A minibinder against a bacterial coiled-coil protein

The starting design is a 63-residue binder with three helices, modelled against a coiled coil domain-containing protein from Deltaproteobacteria bacterium CG11_big_fil_rev_8_21_14_0_20_45_16. All structures and outcomes here are computational predictions, and real binding may differ.

Target sequence: MTQITNIKNTESQDSHVSNSPGDRDTFIGEIREKLNKIQTKMTSMRDDSSRLAGDLKKKADENLVKLDAKYKTIKSNLDELKNSTQANWKTDREEFQKSFEELSINFKGLFS

Starting binder: QFEYIMKKAENASEEELERLEEEFERALEEAKKAGDDDDDEEEEEELYAALIALRYLQIARIL

In silico complex, binder last:
């Protein structure tokens, strides 16, 4: 049994070789990446709003409050999905996707 | 203003939105350098507002 270097080989393989992909891990990772991108954009928008005044700032900040609420809801729903059992996963993922789609549509509808 | 930007960028690709973001950031930097005149504050305000709207559009694409 030549397992002495497994820890080091695992470390080098993670840089290029695909992990054992679970549909669960892939799905959660994709949503987490979207949330990270959204958080970065929200930070930039807050910085820009700090340079505004009057009605423009008021409207920008109001929209940021709504966006922050949606972000937090998605993040909370994702955390709950992470804790789903194997038996419930398929159903819980479908409920998450429906909730995510509803929030997306609601968000986009604010601009029409 | 906000609706105008959303309408112009409605069919913009992610790459086009990134190019617009870079163009507005560059214009903002130029407006800061040319800040000898009192009219430059109005231009900066419009550019900050446009950047906020553009980043909102980018989030809409992510969602």
């Amino acid at each position: 049994m030549t397992q002495i270097t497994n820890i080091k080989n695992t470390e080098s393989q993670d840089s290029h070789v695909s992990n054992s992909p679970g549909d669960r891990d892939t799905f959660i990772g994709e949503i987490r990446e979207k949330l990270n991108k959204i958080q970065t954009k929200m930070t930039s928008m807050r910085d820009d709003s700090s340079r505004l005044a009057g009605d423009l700032k008021k409207k920008a900040d109001e929209n940021l409050v709504k966006l922050d609420a949606k972000y937090k809801t998605i993040k909370s729903n994702l955390d709950e999905l992470k804790n789903s059992t194997q038996a419930n996963w398929k159903t819980d993922r479908e409920e998450f996707q429906k909730s995510f789609e509803e929030l997306s549509i609601n968000f986009k509808g604010l601009f029409s | 203003q906000f609706e105008y930007i959303m309408k112009k960028a409605e069919n913009a690709s992610e790459e086009e939105l990134e190019r617009l973001e870079e163009e507005f950031e560059r214009a903002l930097e130029e407006a800061k350098k040319a800040g000898d005149d009192d009219d430059d504050e109005e231009e900066e305000e419009e550019l900050y507002a446009a950047l906020i709207a553009l980043r909102y559009l980018q989030i809409a694409r992510i969602l």

The binder lies against the target mainly through its third helix. Binder I52, Y56, I59 and the terminal L63 cover a hydrophobic stretch that includes target I38, M45, L67, F107 and F111. Beside it, binder R55 forms a salt bridge with target D48, and binder E21, on the second helix, forms one with target K41. The first helix reaches target F111 through M6. Substitutions are always in the binder, and each variant is compared with the reference, the best design so far.

The first variant combines I52M and I59A. Binder I52 rests on target M45, D48, S49 and A60, while I59 meets target I38, K41, L67 and F107. For this variant, the strength of binding is predicted to persist. The methionine keeps the old contacts and reaches target L64, whereas the alanine touches only L67. A gain may offset a loss, but the pair cannot be separated. The starting design remains the reference.

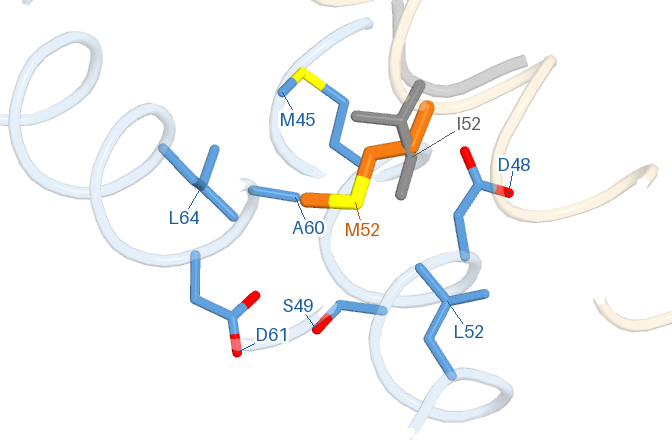
I52M near target M45, D48, S49, A60 and L64, with the old side chain gray, the new one orange and target residues blue. In every panel, a dashed line is a polar contact in that particular model; the text counts only contacts that most of the models share.

Next come E45N and I62L. Binder E45 touches target L52, and I62 lies against target K34, K37 and I38. With these substitutions, predicted affinity falls. The asparagine still touches L52, and the leucine keeps a backbone hydrogen bond to K34 but stops packing against it. Such small changes do not clearly explain the drop, and neither substitution is kept.

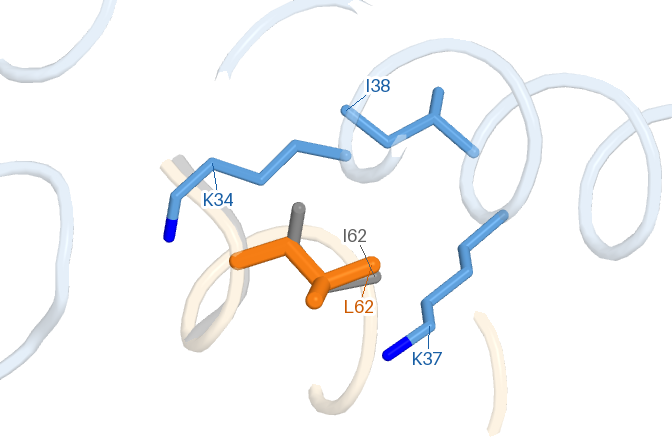
I62L beside target K34, K37 and I38.

R55K and L63Q alter the arginine paired with target D48 and the leucine lying among target I38, F100, S104 and F107. In silico, they should not alter affinity. The lysine preserves the salt bridge and hydrogen-bonds to target S44, while the glutamine retains only F100. Positive charge may be what position 55 chiefly needs, and the chain's end seems forgiving. The reference stands.

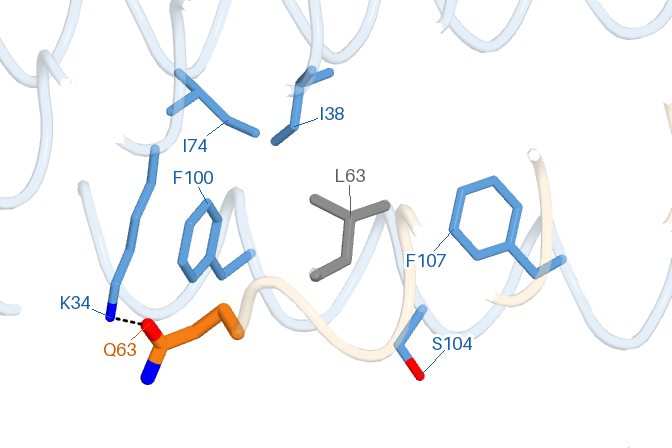
L63Q among target I38, F100, S104 and F107.

Q58H and L63I change that same terminal leucine and a glutamine hydrogen-bonded to target K41. Provided both are present, the binder's grip is expected to hold. Histidine also hydrogen-bonds to K41, and isoleucine covers target I38, S104 and F107, though not F100. Each appears to do much the same job as its predecessor, and neither is adopted.

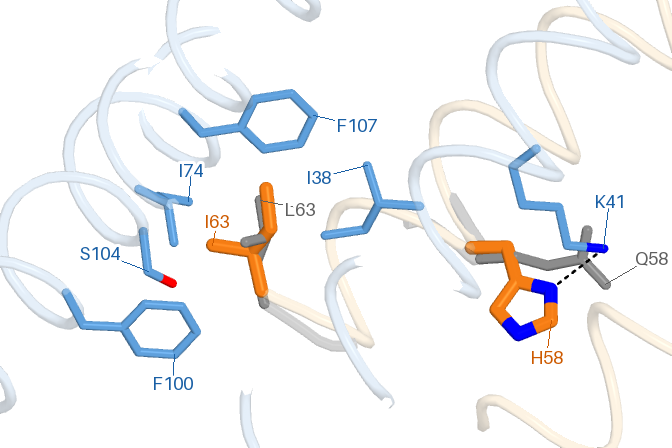
L63I and Q58H with target I38, K41, F100, S104 and F107.

E21Y and I59W replace the glutamate paired with target K41 and the isoleucine between target I38 and F107. For this variant, predicted binding strength shrinks sharply. No reliable bound arrangement emerges, so there are no new contacts to read. Tyrosine cannot form the salt bridge, and tryptophan may be too large for its site; either could be responsible. Both are discarded.

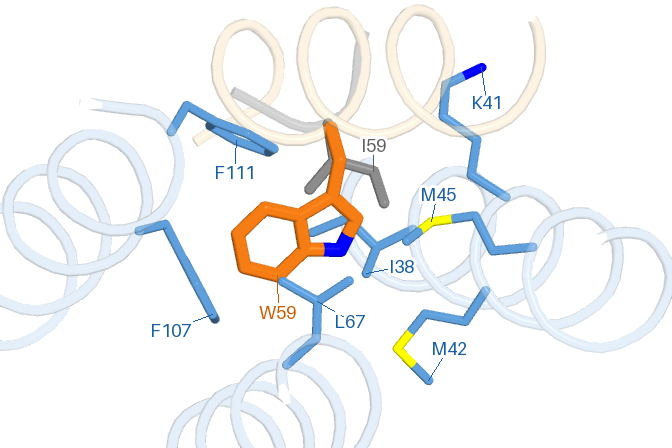
I59W with target I38, K41, M42, M45, L67 and F107.

In the variant with A49L and Y56W, the original alanine only grazes target L52 and L56, while the tyrosine contacts target M45, N63, F107 and F111. With this pair, computed affinity stays where it was. The leucine settles against L52 and L56, and the tryptophan adds target L67 and L110 but gives up a hydrogen bond to the N63 backbone. The site evidently has room for a larger ring, though the extra contact brings no net advantage. The reference is unchanged.

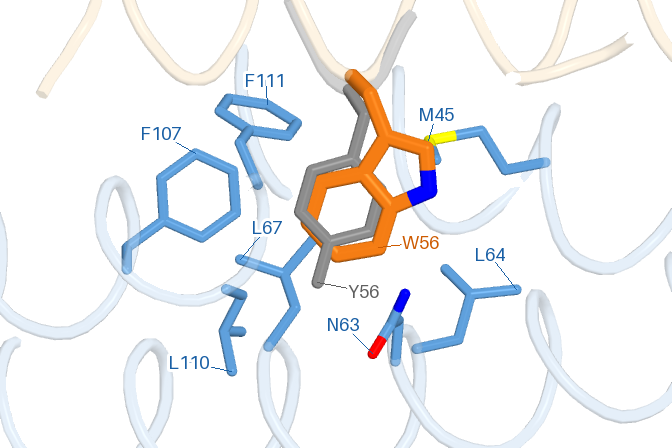
Y56W among target M45, N63, L67, F107, L110 and F111.

L51K and R55I change a leucine that just brushes target D48 and the arginine that pairs with it. In silico, they should lower affinity greatly. The binder shifts, placing the lysine on target M45 and the isoleucine on target K41 and L67, while binder K32 pairs with D48 instead. The original salt bridge may help fix the helix in place, although the new charge at position 51 could also cause the move. The variant is set aside.

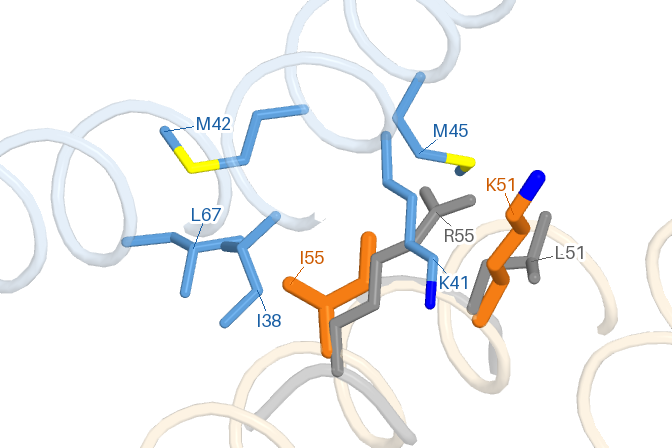
R55I and L51K near target K41, M45 and L67, with the old binder laid onto the new pose.

Y56P and L63R replace the tyrosine on target M45 and F111 and the leucine on target I38 and F100, both of which also touch F107. Provided these are present, the modelled hold loosens drastically. The binder finds no dependable placement. Proline removes the aromatic ring and lacks the backbone NH needed in mid-helix, making it the likelier culprit, but arginine on a hydrophobic patch may contribute. Neither is retained.

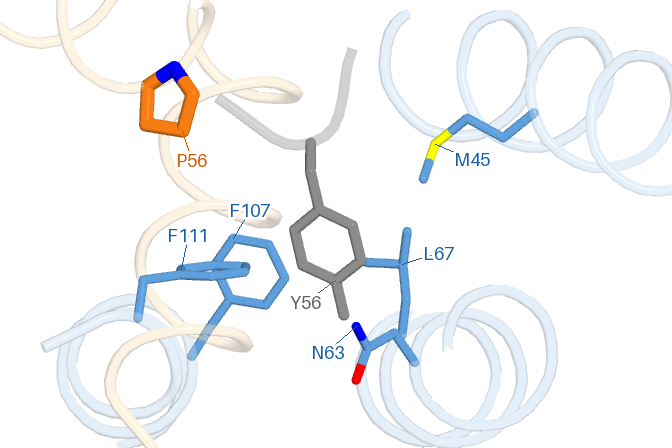
Y56P near target M45, N63, F107 and F111, with the variant laid onto the earlier design's pose.

F2Y and Y48H concern a phenylalanine in faint contact with target F111 and a tyrosine lying across target D48, R51 and L52. For this variant, binding strength is expected to persist. The new tyrosine only skims target L52 and L56. The histidine loses L52 but hydrogen-bonds to D48, so a smaller polar ring seems adequate on this charged edge. The reference stays.

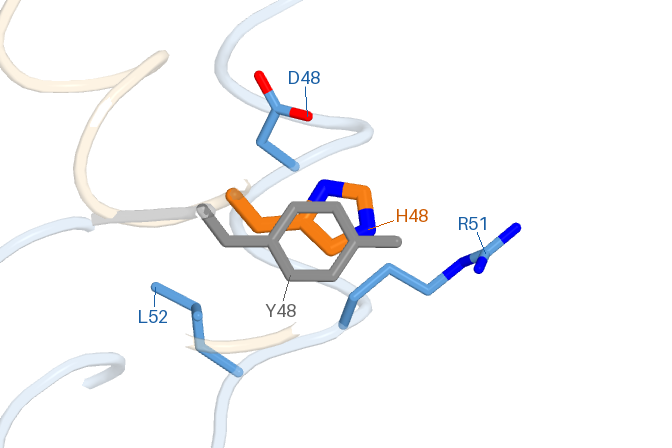
Y48H beside target D48, R51 and L52.

Q58D and I59Y alter neighbours that both touch target K41, with the isoleucine also meeting target I38, L67 and F107. With these two, predicted affinity falls steeply. The aspartate forms a salt bridge with K41, while the tyrosine reaches target M42 and the L67 backbone and loses F107. Binder Y56 also leaves F107. Alongside the I59W variant, this suggests that large rings fit poorly at position 59, though neither was tested alone. The pair is dropped.

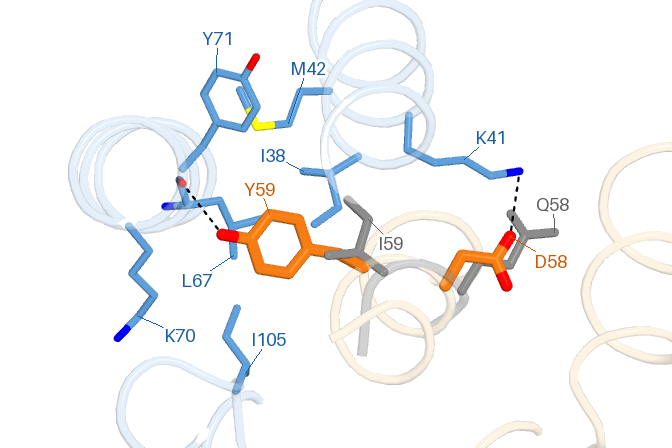
I59Y and Q58D with target I38, K41, M42 and L67.

A53V and R61K change third-helix residues with no lasting target contact. In silico, they should raise affinity. Neither new side chain contacts the target steadily either, but binder Y56 leaves target N63, meets L110 and hydrogen-bonds to the F107 backbone. The effect is probably indirect, perhaps through how the helix sits. Both substitutions enter the reference.

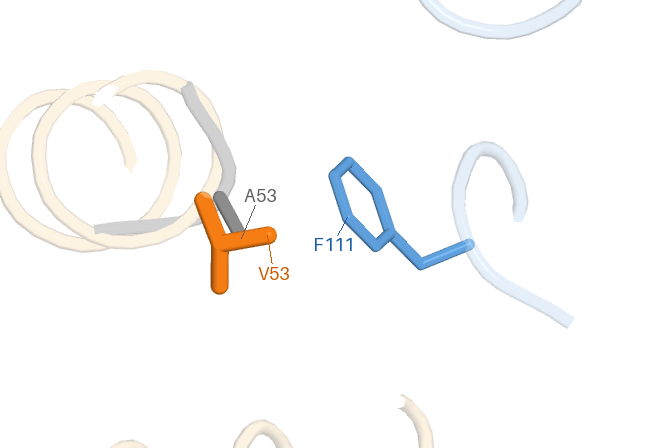
A53V shown with target F111.

E3P and I62L replace a glutamate that makes no regular target contact and the isoleucine on target K34, K37 and I38. Provided both are present, the hold is predicted to tighten. The proline makes no steady contact, and the leucine behaves as it did earlier, so the interface offers little explanation. Proline is often comfortable in a helix's first turn and may help there. Since I62L also appeared in a variant predicted to be weaker, it cannot simply take the credit. Both are carried forward.

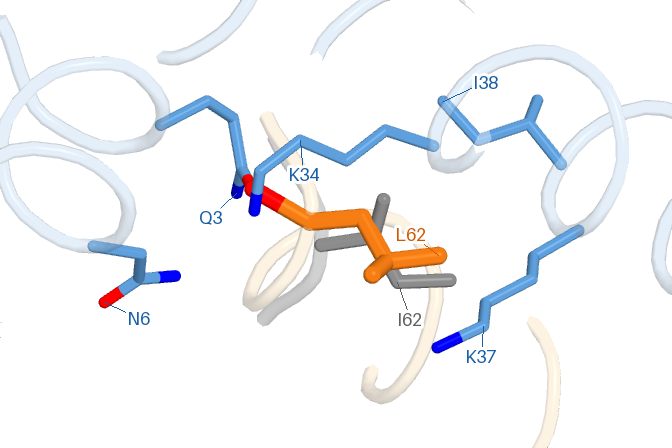
I62L with target K34, K37 and I38.

L54A and R55N change a leucine with no stable target contact and the arginine, which now lies along target K41, S44 and M45 while pairing with D48. For this variant, computed binding strength shrinks. The alanine makes no steady contact, and the asparagine touches K41 and M45 without reaching D48. The salt bridge from binder E21 to target K41 disappears too. This fits a need for positive charge at position 55, although L54A may matter as well. Neither is kept.

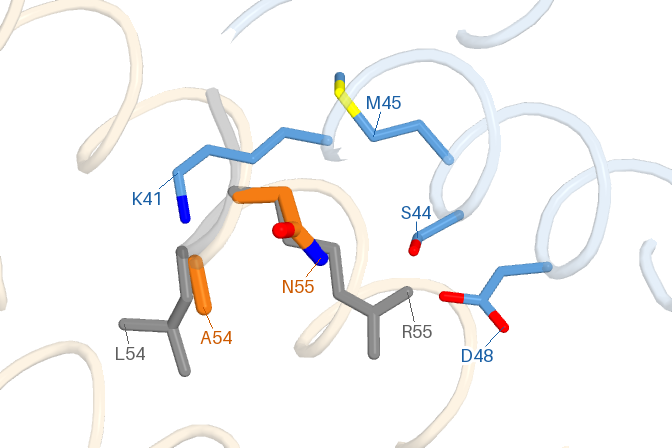
R55N and L54A with target K41, S44, M45 and D48.

M6L and L51K replace the methionine on target F111 and the leucine at the fringe of target D48. With this pair, modelled affinity falls a long way. The lysine gains a salt bridge to D48, but binder positions 6 and 52 both lose F111, and binder E21 parts from target K41. A new charge pair apparently cannot make up for these losses. L51K is also common to both this variant and the one whose binder shifted, which makes it suspect. The reference stands.

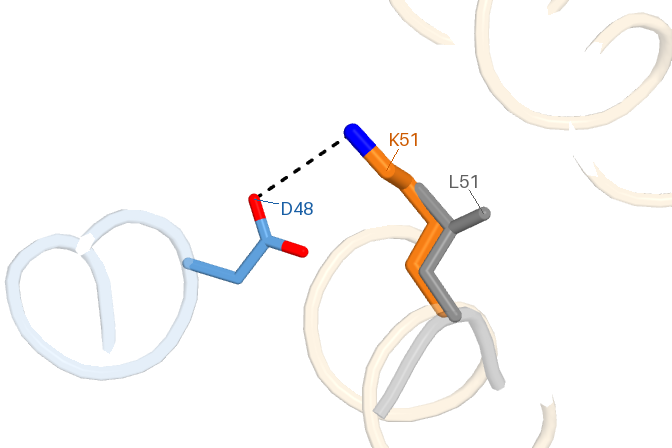
L51K beside target D48.

A9M and A60L enlarge alanines that have no steady target contact in the current reference. In silico, they should raise affinity. The leucine lies against target F107 and K108, while the methionine makes no lasting contact. Binder Q1 and P3 also reach target L56 and S112. Added hydrophobic cover on F107 is a plausible cause, though M9 could help by supporting the binder's fold. This variant becomes the reference.

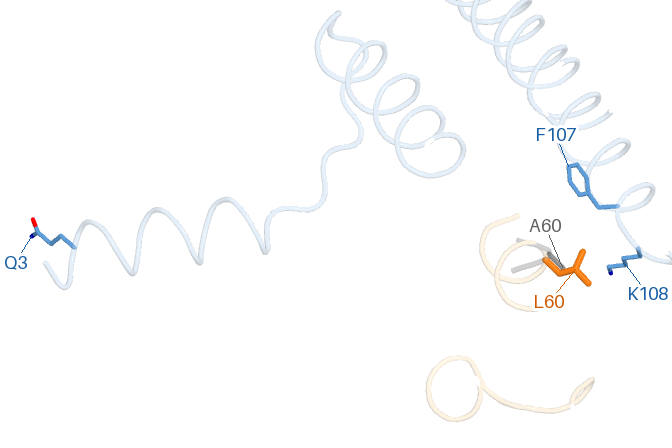
A60L near target F107 and K108.

M6V and N11G change the methionine on target F111 and a loop asparagine without regular target contact. Provided both are present, the hold is expected to loosen. The valine scarcely reaches F111, the glycine adds no contact, and binder Y56 loses hydrogen bonds to the backbone of target G109 and L110. As with M6L, a shorter side chain seems to serve F111 poorly, though glycine may also make the loop floppier. The pair is left behind.

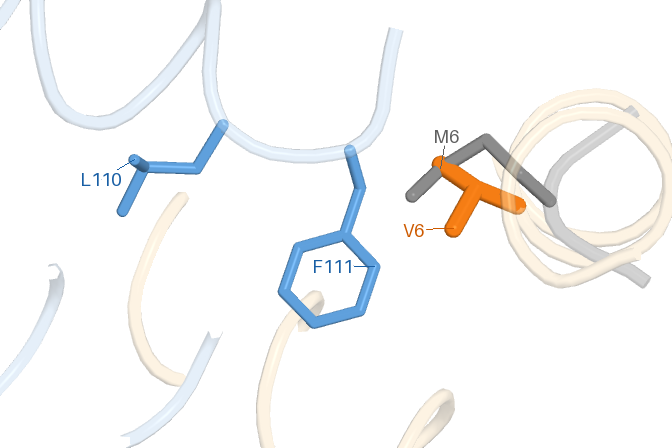
M6V near target L110 and F111.

D39E and R55K alter an aspartate with no steady target contact and the arginine paired with target D48. For this variant, predicted binding strength persists. The glutamate stays out of the interface, and the lysine again keeps the salt bridge and hydrogen-bonds to target S44. Both charges are conserved, which probably explains the tolerance. The reference is unchanged.

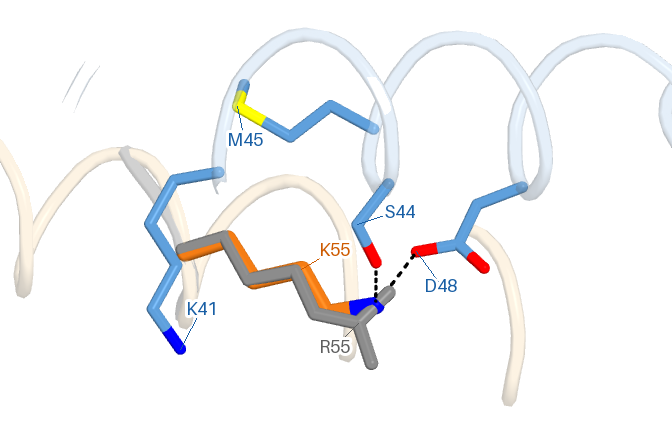
R55K with target K41, S44, M45 and D48.

D39E is then paired with E45N, replacing that same aspartate and the glutamate on target L52. With these, computed affinity stays where it was. Position 39 still makes no lasting contact, and the asparagine keeps L52. Charge at position 45 seems dispensable here, so the earlier predicted drop with E45N and I62L may depend on the combination or the surrounding sequence. Neither is adopted.

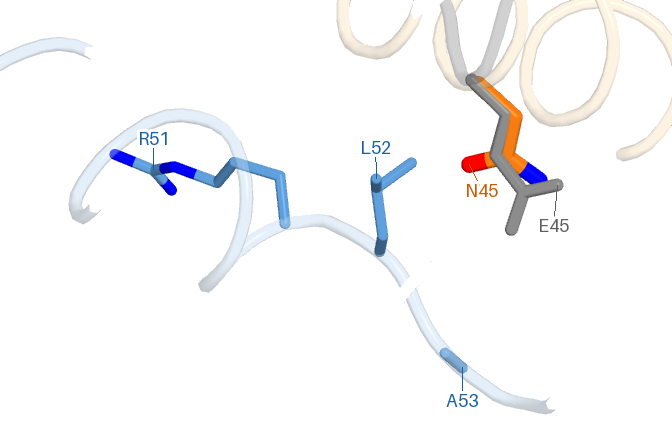
E45N beside target R51, L52 and A53.

A31V and R55K change a second-helix alanine with no regular target contact and, again, the arginine paired with target D48. In silico, they should not alter affinity. The valine adds no contact, and the lysine engages target D48 and S44 as before, further evidence that either basic residue serves. The reference stays.

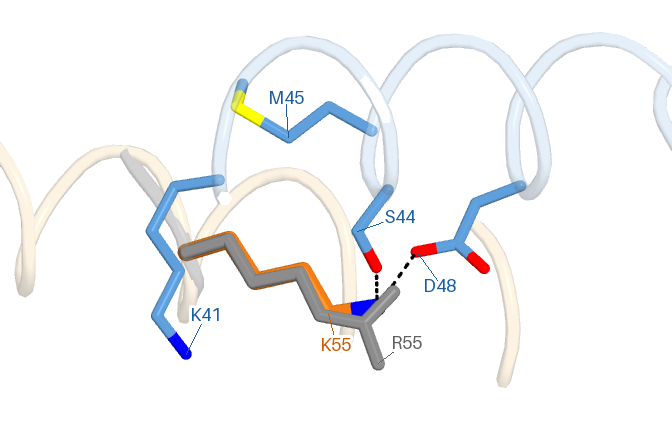
R55K alongside target K41, S44, M45 and D48.

The best design overall carries E3P, A9M, A53V, A60L, R61K and I62L. It is predicted to bind far more strongly than the start, with a confidently modelled interface.

Final binder: QFPYIMKKMENASEEELERLEEEFERALEEAKKAGDDDDDEEEEEELYAALIVLRYLQILKLL

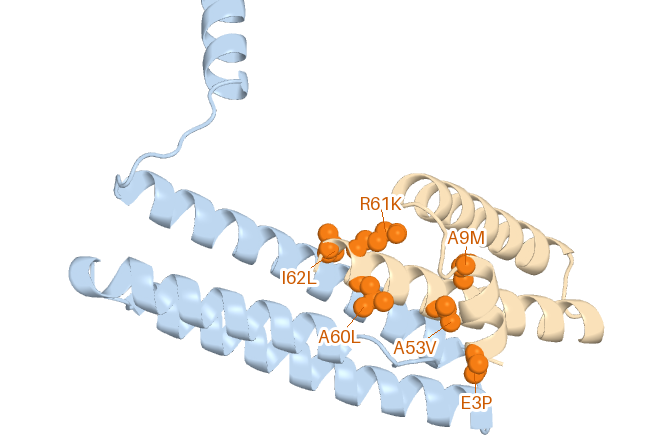
The final complex, with the target pale blue, the binder pale orange and side chains that differ from the start as orange spheres.

The predictions favor a binder that covers the target's hydrophobic stretch from I38 to the patch around F107 and F111. On the third helix, that means an aliphatic residue at binder position 52, an aromatic at 56, a compact hydrophobic residue at 59 and probably leucine at 60. In the final model, binder Y56 also hydrogen-bonds to the backbone of target F107, G109 and L110, and binder F2 and M6 help enclose F111. Methionine is favored over shorter branched residues at position 6.

Beside this patch, the predictions favor arginine or lysine at binder position 55 for target D48, with binder E21 and a hydrogen-bonding residue at 58 serving target K41. Positions 48 and 63 accept some variation. Best avoided are large rings at 59, proline at 56, lysine at 51 and an uncharged residue at 55, though each of these lessons is inferred from paired substitutions. Positions outside the interface also deserve attention, since predicted affinity can rise without either substituted residue steadily touching the target.